Engineer: The target is the GntR-family DNA-binding transcriptional regulator YhcF from Leucobacter.

Target sequence: MSDVLDLFAVDADSPEPPYRQLHGAVVRAVAEGRLSPGAKLPTVRGLAAHLGVAANTVASAYRALEADGVIEGRGRAGTFVSLGEDPLDAAARGIAIEAVERLRTLGVTGARAEQLLTETVRGADAG

Starting minibinder: SKEEKKKRREAIIRYFERRLNRLKRKHRVDPAVIANVESVIEDFRESIDEDDDEAVEDFKKLMDRFLRYIKNQAKKREAEEKKQ

Predicted structure:
Amino acid sequence: MSDVLDLFAVDADSPEPPYRQLHGAVVRAVAEGRLSPGAKLPTVRGLAAHLGVAANTVASAYRALEADGVIEGRGRAGTFVSLGEDPLDAAARGIAIEAVERLRTLGVTGARAEQLLTETVRGADAG
Amino acid sequence: SKEEKKKRREAIIRYFERRLNRLKRKHRVDPAVIANVESVIEDFRESIDEDDDEAVEDFKKLMDRFLRYIKNQAKKREAEEKKQ
């Protein structure tokens, strides 16, 4: 538990809201292999207390991660890094999520981000 | 009763440990995933939960998920090795 807590920090000086920082921390840890499939995440309350943030901030990050397929909630057993994907698919998903977050930091969001990413993919395919 | 709940949990744990050990003997399995599933088992063994039926059911579902994941990954690895 305490080792996984060290994956998380909130930078008050960052332009990113805390919940996005938490979301990104998990994504990067999964993509980099620091969180393996089935690794247990801290409870919402435990992480919120550790970081000094509202529980709803952590809950929002976890909800987003679950919606993205990065983590899975299992009721009273806890919350875990997804077991439904192979390791390469989980890493690829994490990389894509991180790319979107980094674009947002540069002010590239929504339709503009989608267009840029689509053009980049199509450019690589074409050659 | 508390004693009956503890005995039930231990029986369930033993069932899944046997299945896990069988997979570990038959296949090469990622040690990080093994460590994660063993941590889940230990947490379940040590936890005290007044709503025991729900906790037991959640544990069973999670363990089935782990074991399926382990088996599928081992089969994928073995298939890749045969292509060499």

Analyst: Every structure and binding effect here is computed, and however plausible, none is measured.

Engineer: Does the first step, A11R, N72R and K83A, strengthen binding to the target?

Analyst: Yes, it is predicted to, and this variant becomes the parent. On the binder's third helix, Asn72 makes no lasting contact, whereas the longer Arg72 reaches the target's Glu85. Binder Tyr69 also picks up target Pro87. Positions 11 and 83 stay off the interface, so arginine beside an acidic loop is the likeliest explanation, though it isn't tested alone.

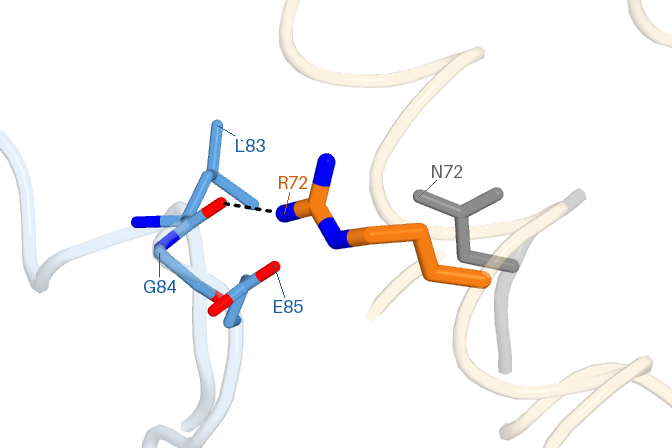
N72R beside target Leu83, Gly84 and Glu85, with the old side chain gray, the new one orange and target residues blue. The close-ups each come from a single predicted structure, whose polar contacts are dashed; the description keeps to bonds found in a majority of the models.

Engineer: Do V33F, D58E and F66Y do anything to binding at all?

Analyst: Yes, they weaken it in the model. The new side chains add contacts: Phe33 reaches target Leu83, and Glu58 and Tyr66 hydrogen-bond to the backbones of target Ala77 and Gly38, respectively. But binder Leu62 loses target Arg74, and binder Gln73 loses its hydrogen bond to target Glu85's backbone. The extra bulk may shift the fit.

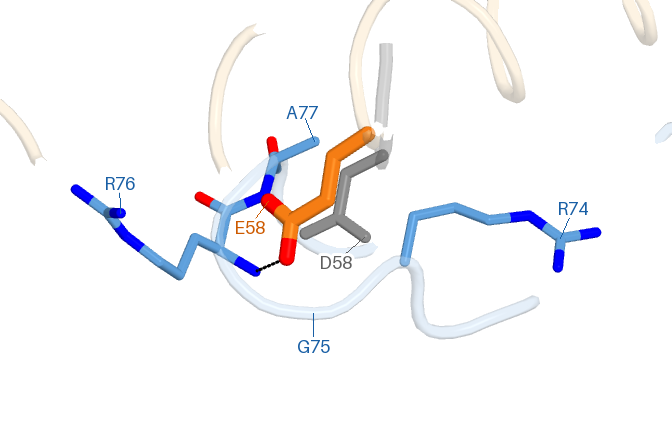
D58E beside target Arg74, Gly75, Arg76 and Ala77.

Engineer: Where does N36S stand relative to the parent?

Analyst: Far behind in predicted binding. From the binder's second helix, Asn36 hydrogen-bonds to target Ser36 and the backbone of Pro37, while resting against Gly38 and Ala39. Serine loses those bonds and only grazes the loop, probably because it is too short to stand in for the amide.

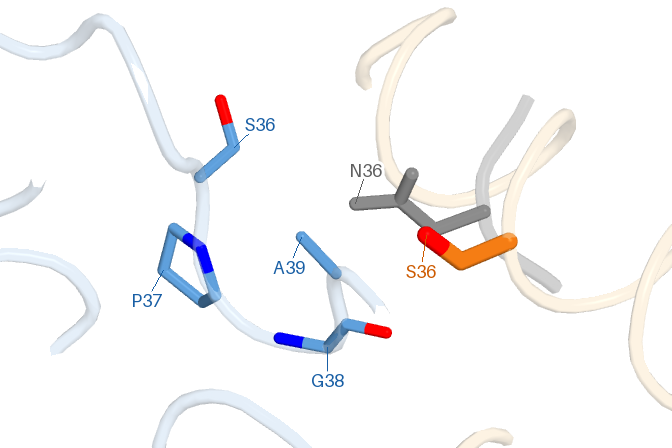
N36S beside target Ser36, Pro37, Gly38 and Ala39.

Engineer: Is K5P with V40T and V56I something I'd regret ordering?

Analyst: Not really; predicted binding is about unchanged, so the parent stays. Binder Val40 lies against target Phe80, and the more polar threonine hardly meets that ring, which suggests the contact is dispensable. Binder positions 5 and 56 don't engage the target before or after.

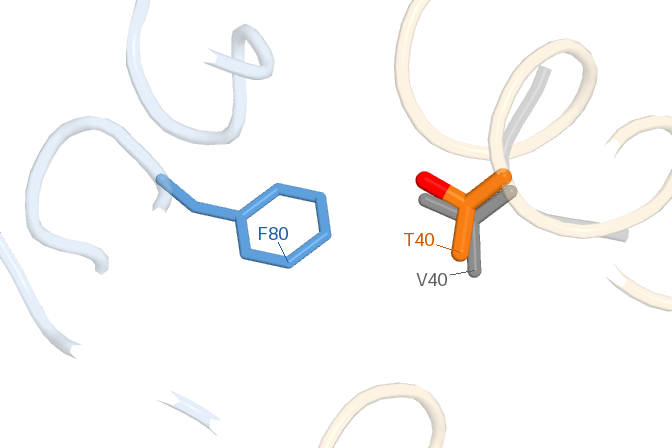
V40T beside target Phe80.

Engineer: Does V33Y strengthen binding?

Analyst: No, computed binding gets weaker. Like valine, tyrosine sits on target Pro37 from the second helix. However, binder Tyr69 loses target Pro87, and binder Gln73 loses its bond to target Glu85's backbone. I infer that the large ring nudges the neighboring helix away.

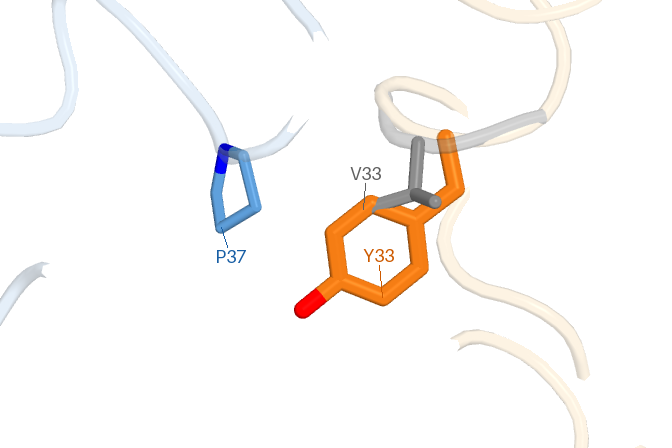
V33Y beside target Pro37.

Engineer: Does A55L do anything to binding?

Analyst: Yes, it strengthens predicted binding and gives us a new parent. Early in the binder's third helix, Ala55 only brushes target Arg76, while leucine settles against it. Arginine's charged tip sits on a nonpolar stem, which plausibly suits leucine. Binder Arg65 also gains packing against target Glu72.

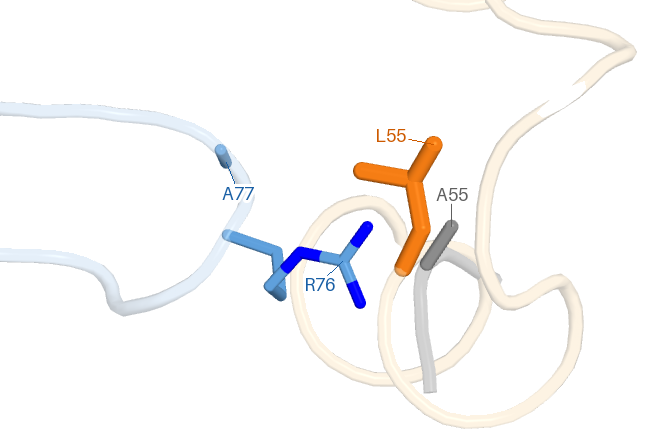
A55L beside target Arg76 and Ala77.

Engineer: Where does the variant with R28P, V56T and K75E stand?

Analyst: About level with the parent in the predictions, so it isn't kept. Binder position 28 is in a loop, and 56 and 75 are on the third helix. None holds a contact with the target before or after, which may be why even a charge reversal is tolerated.

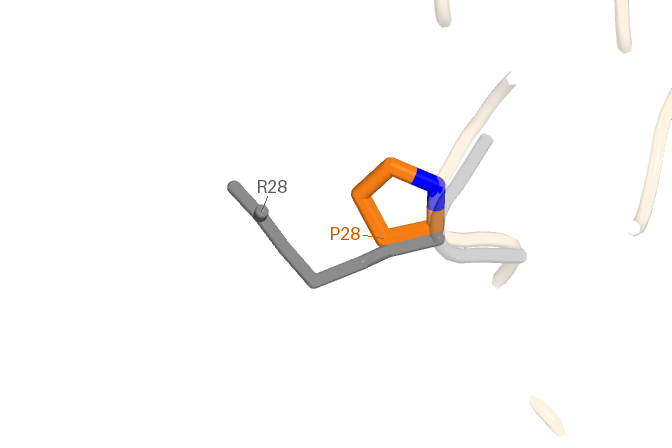
R28P, with no target residue near enough to draw.

Engineer: Would I regret ordering V37M, V40A, Q73E and K82A together?

Analyst: No, predicted binding improves, and all four carry forward in the new parent. The contacts don't explain why. Binder Met37 and Ala82 stay clear of the target, Glu73 grazes target Glu85 as glutamine does, and Ala40 gives up most of valine's contact with target Phe80. Binder Arg65 also loses its added packing on target Glu72.

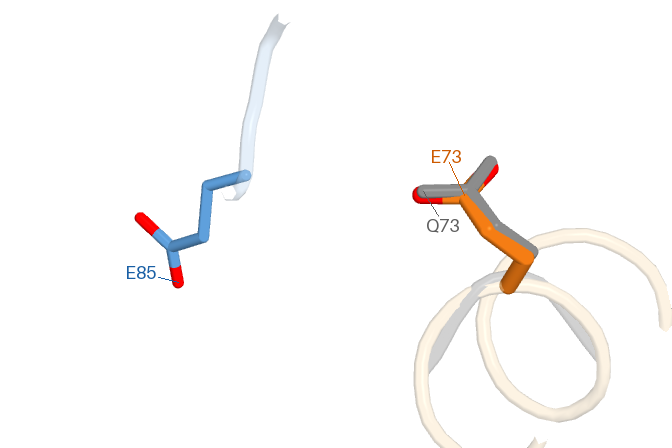
Q73E beside target Glu85.

Engineer: Do V33I, D43K, D58H and R72H strengthen binding?

Analyst: No, predicted binding is far weaker, and no reliable complex emerges. In the parent, binder Asp43 forms a salt bridge with target Lys40, so lysine here could bring repulsion. Binder Asp58 hydrogen-bonds to target Arg76's backbone, and binder Arg72 to the backbones of target Leu83 and Gly84. Histidine may replace neither, but the blame can't be divided.

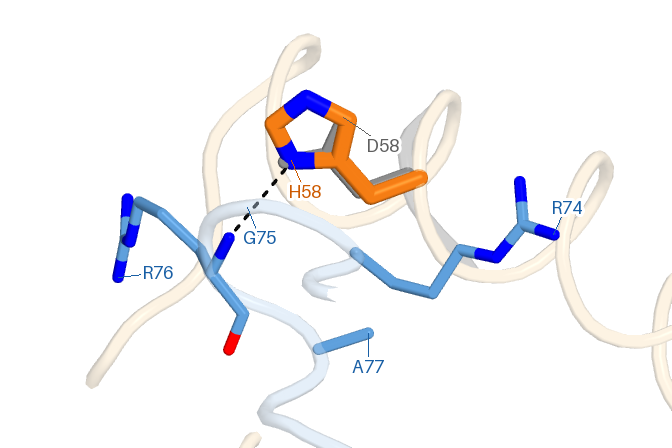
D58H beside target Arg74, Gly75, Arg76 and Ala77.

Engineer: Do A32F, N36T, A40K and D52S affect binding at all?

Analyst: Yes, they weaken it greatly in the model, leaving the binder's placement uncertain. They remove the Asn36 amide and the loop residue Asp52, which pairs with target Arg76 in the parent. They also put large side chains where small alanines skim target Ser36 and Phe80. Any of these could contribute.

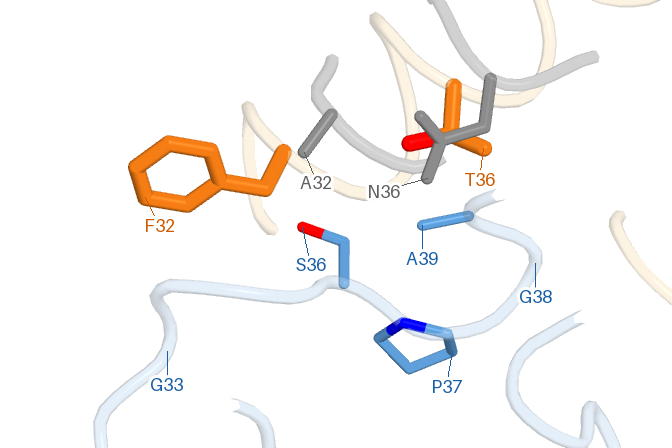
N36T and A32F beside target Gly33, Ser36, Pro37, Gly38 and Ala39.

Engineer: How does V33A with N36A and D58M compare with the parent?

Analyst: It is predicted to fall far behind, without a trustworthy pose. Alanine offers target Pro37 less surface than valine, and the new side chains at binder positions 36 and 58 can't reproduce the parent's hydrogen bonds. Losing anchors on separate target loops is a plausible cause.

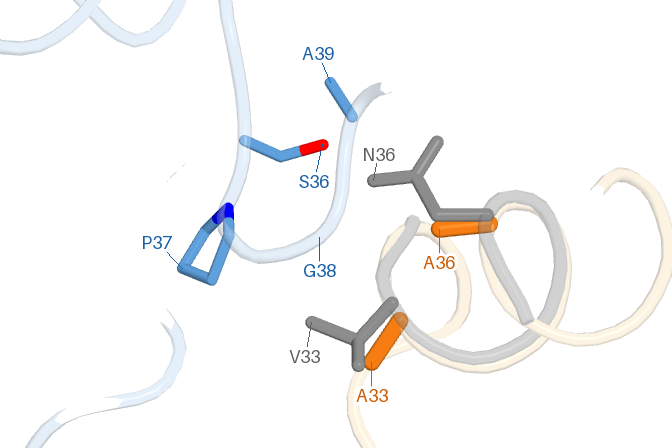
N36A and V33A, laid onto the parent's pose, beside target Ser36, Pro37, Gly38 and Ala39.

Engineer: Is N36L something I'd regret ordering?

Analyst: Probably; predicted binding gets much worse. Leucine is close to asparagine in size and still lies against target Gly38 and Ala39, but the hydrogen bonds vanish, and binder Val33 slips off target Pro37. Filling the space apparently isn't enough here.

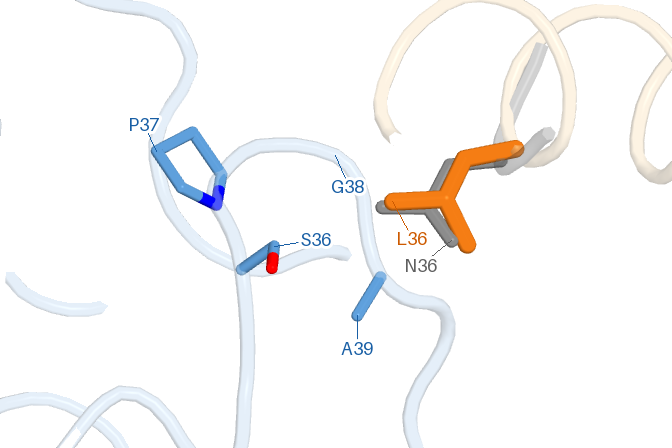
N36L beside target Ser36, Pro37, Gly38 and Ala39.

Engineer: Do N36I, D52Y, F66I and K76Y strengthen binding?

Analyst: No, it is expected to be far weaker, and the model can't place the binder with confidence. The binder gives up Asn36's hydrogen bonding, Asp52's charge and the Phe66 ring that covers target Gly38 and Leu83. Its Lys76 only brushes target Glu85 in the parent, so the other mutations are likelier causes.

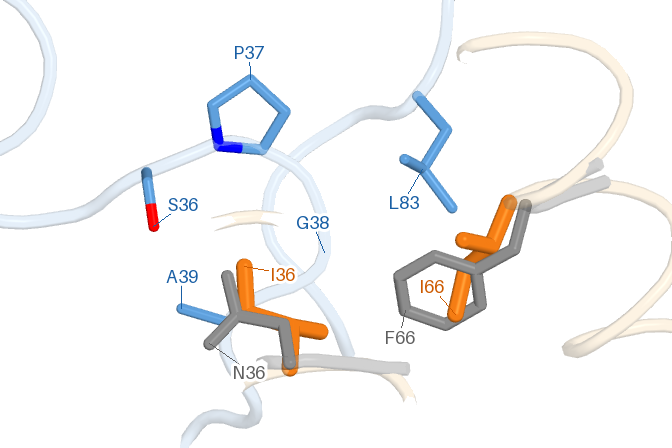
N36I and F66I, laid onto the parent's pose, beside target Ser36, Pro37, Gly38, Ala39 and Leu83.

Engineer: Do N36K, D43E and R65M do anything to binding?

Analyst: Yes, they sharply weaken predicted binding. Binder Lys36 still hydrogen-bonds to target Ser36 but misses the Pro37 backbone, and binder Val33 loses Pro37 too. Glu43 preserves the salt bridge with target Lys40. Met65 avoids arginine's like-charge approach to target Arg74 but forfeits the salt bridge with target Glu72. The losses at binder positions 36 and 65 may both matter.

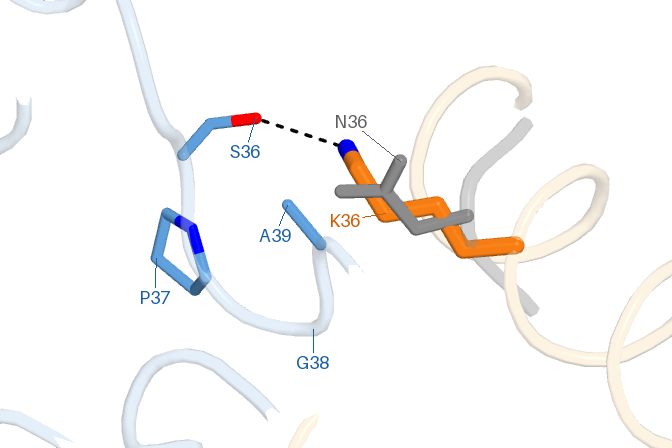
N36K beside target Ser36, Pro37, Gly38 and Ala39.

Engineer: Where does N36T with L55W and Y69H stand?

Analyst: Far behind the parent, by prediction. Binder Thr36 keeps the bond to target Pro37's backbone but loses the one to target Ser36. Trp55 spreads across target Arg76 and Ala77, and His69 retains tyrosine's contacts with target Pro37 and Leu83. Incomplete hydrogen bonding at position 36 fits the earlier steps, though it isn't isolated here.

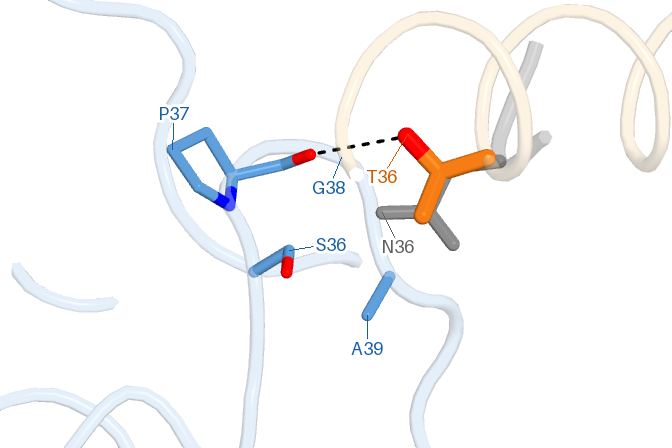
N36T beside target Ser36, Pro37, Gly38 and Ala39.

Engineer: Would I regret ordering D58Y, F66S and E73R?

Analyst: Probably; computed binding is far worse, with no dependable pose. Binder Asp58 nestles against target Arg74 and Gly75 while bonding to Arg76's backbone, a spot tyrosine may overfill. Serine removes the binder's aromatic cover over target Gly38 and Leu83. Binder Arg73 might complement target Glu85, but any benefit is hidden.

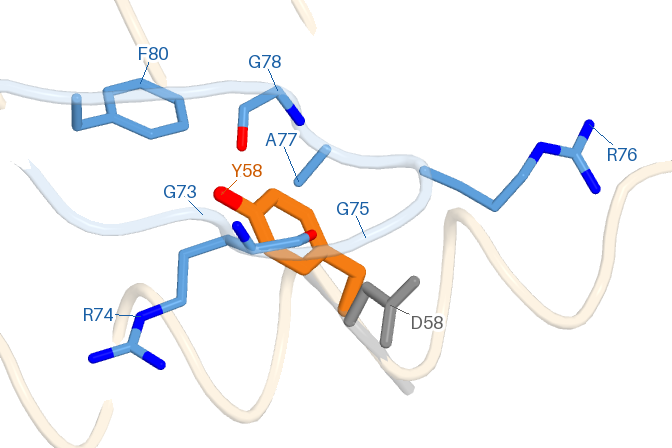
D58Y, laid onto the parent's pose, beside target Gly73 through Gly78 and Phe80.

Engineer: Do V29L, A32K, D53E and R68A strengthen binding?

Analyst: No, predicted binding stays about the same, and the parent stands. Binder Lys32 leans on target Ser36, which alanine only skims, with no evident gain. Binder positions 29, 53 and 68 remain off the interface.

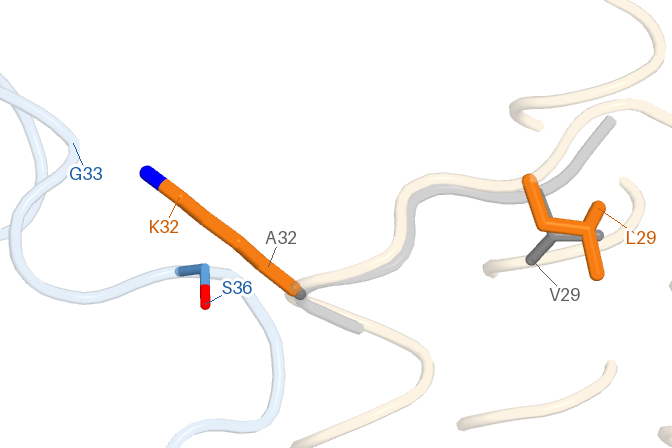
A32K and V29L beside target Gly33 and Ser36.

Engineer: Which design is best overall?

Analyst: The one carrying A11R, V37M, V40A, A55L, N72R, Q73E, K82A and K83A. Its predicted binding is far better than the starting design's, and its interface is modelled with confidence.

Final sequence: SKEEKKKRRERIIRYFERRLNRLKRKHRVDPAVIANMESAIEDFRESIDEDDDELVEDFKKLMDRFLRYIKREAKKREAEEAAQ

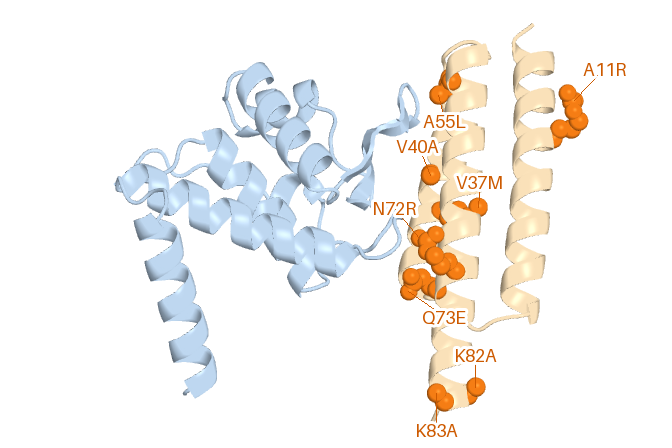
The whole final complex, with the target pale blue, the binder pale orange and side chains that differ from the start as orange spheres.

Engineer: So what does this target want from a binder?

Analyst: Most clearly, the predictions favor asparagine at binder position 36, hydrogen-bonding to the target's Ser36–Pro37 loop. Every variant replacing it does far worse, including serine and leucine alone. They also favor compact Val33 against target Pro37 and nonpolar Leu55 against target Arg76.

Other preferences are less certain, since they rest on combined mutations or contacts alone. Binder Leu62 covers target Phe80, and the rings of Phe66 and Tyr69 cover target Gly38, Pro37 and Leu83. Acidic binder residues meet basic target ones: Asp43 pairs with Lys40, Asp52 pairs with Arg76, and Asp58 holds Arg76's backbone. Binder Arg65 pairs with target Glu72, while binder Arg72 grips the target's Leu83–Glu85 loop.

The predictions argue against aromatic bulk at position 33, removing those charges, and trading the hydrogen bonds of Asn36 or Asp58 for nonpolar packing.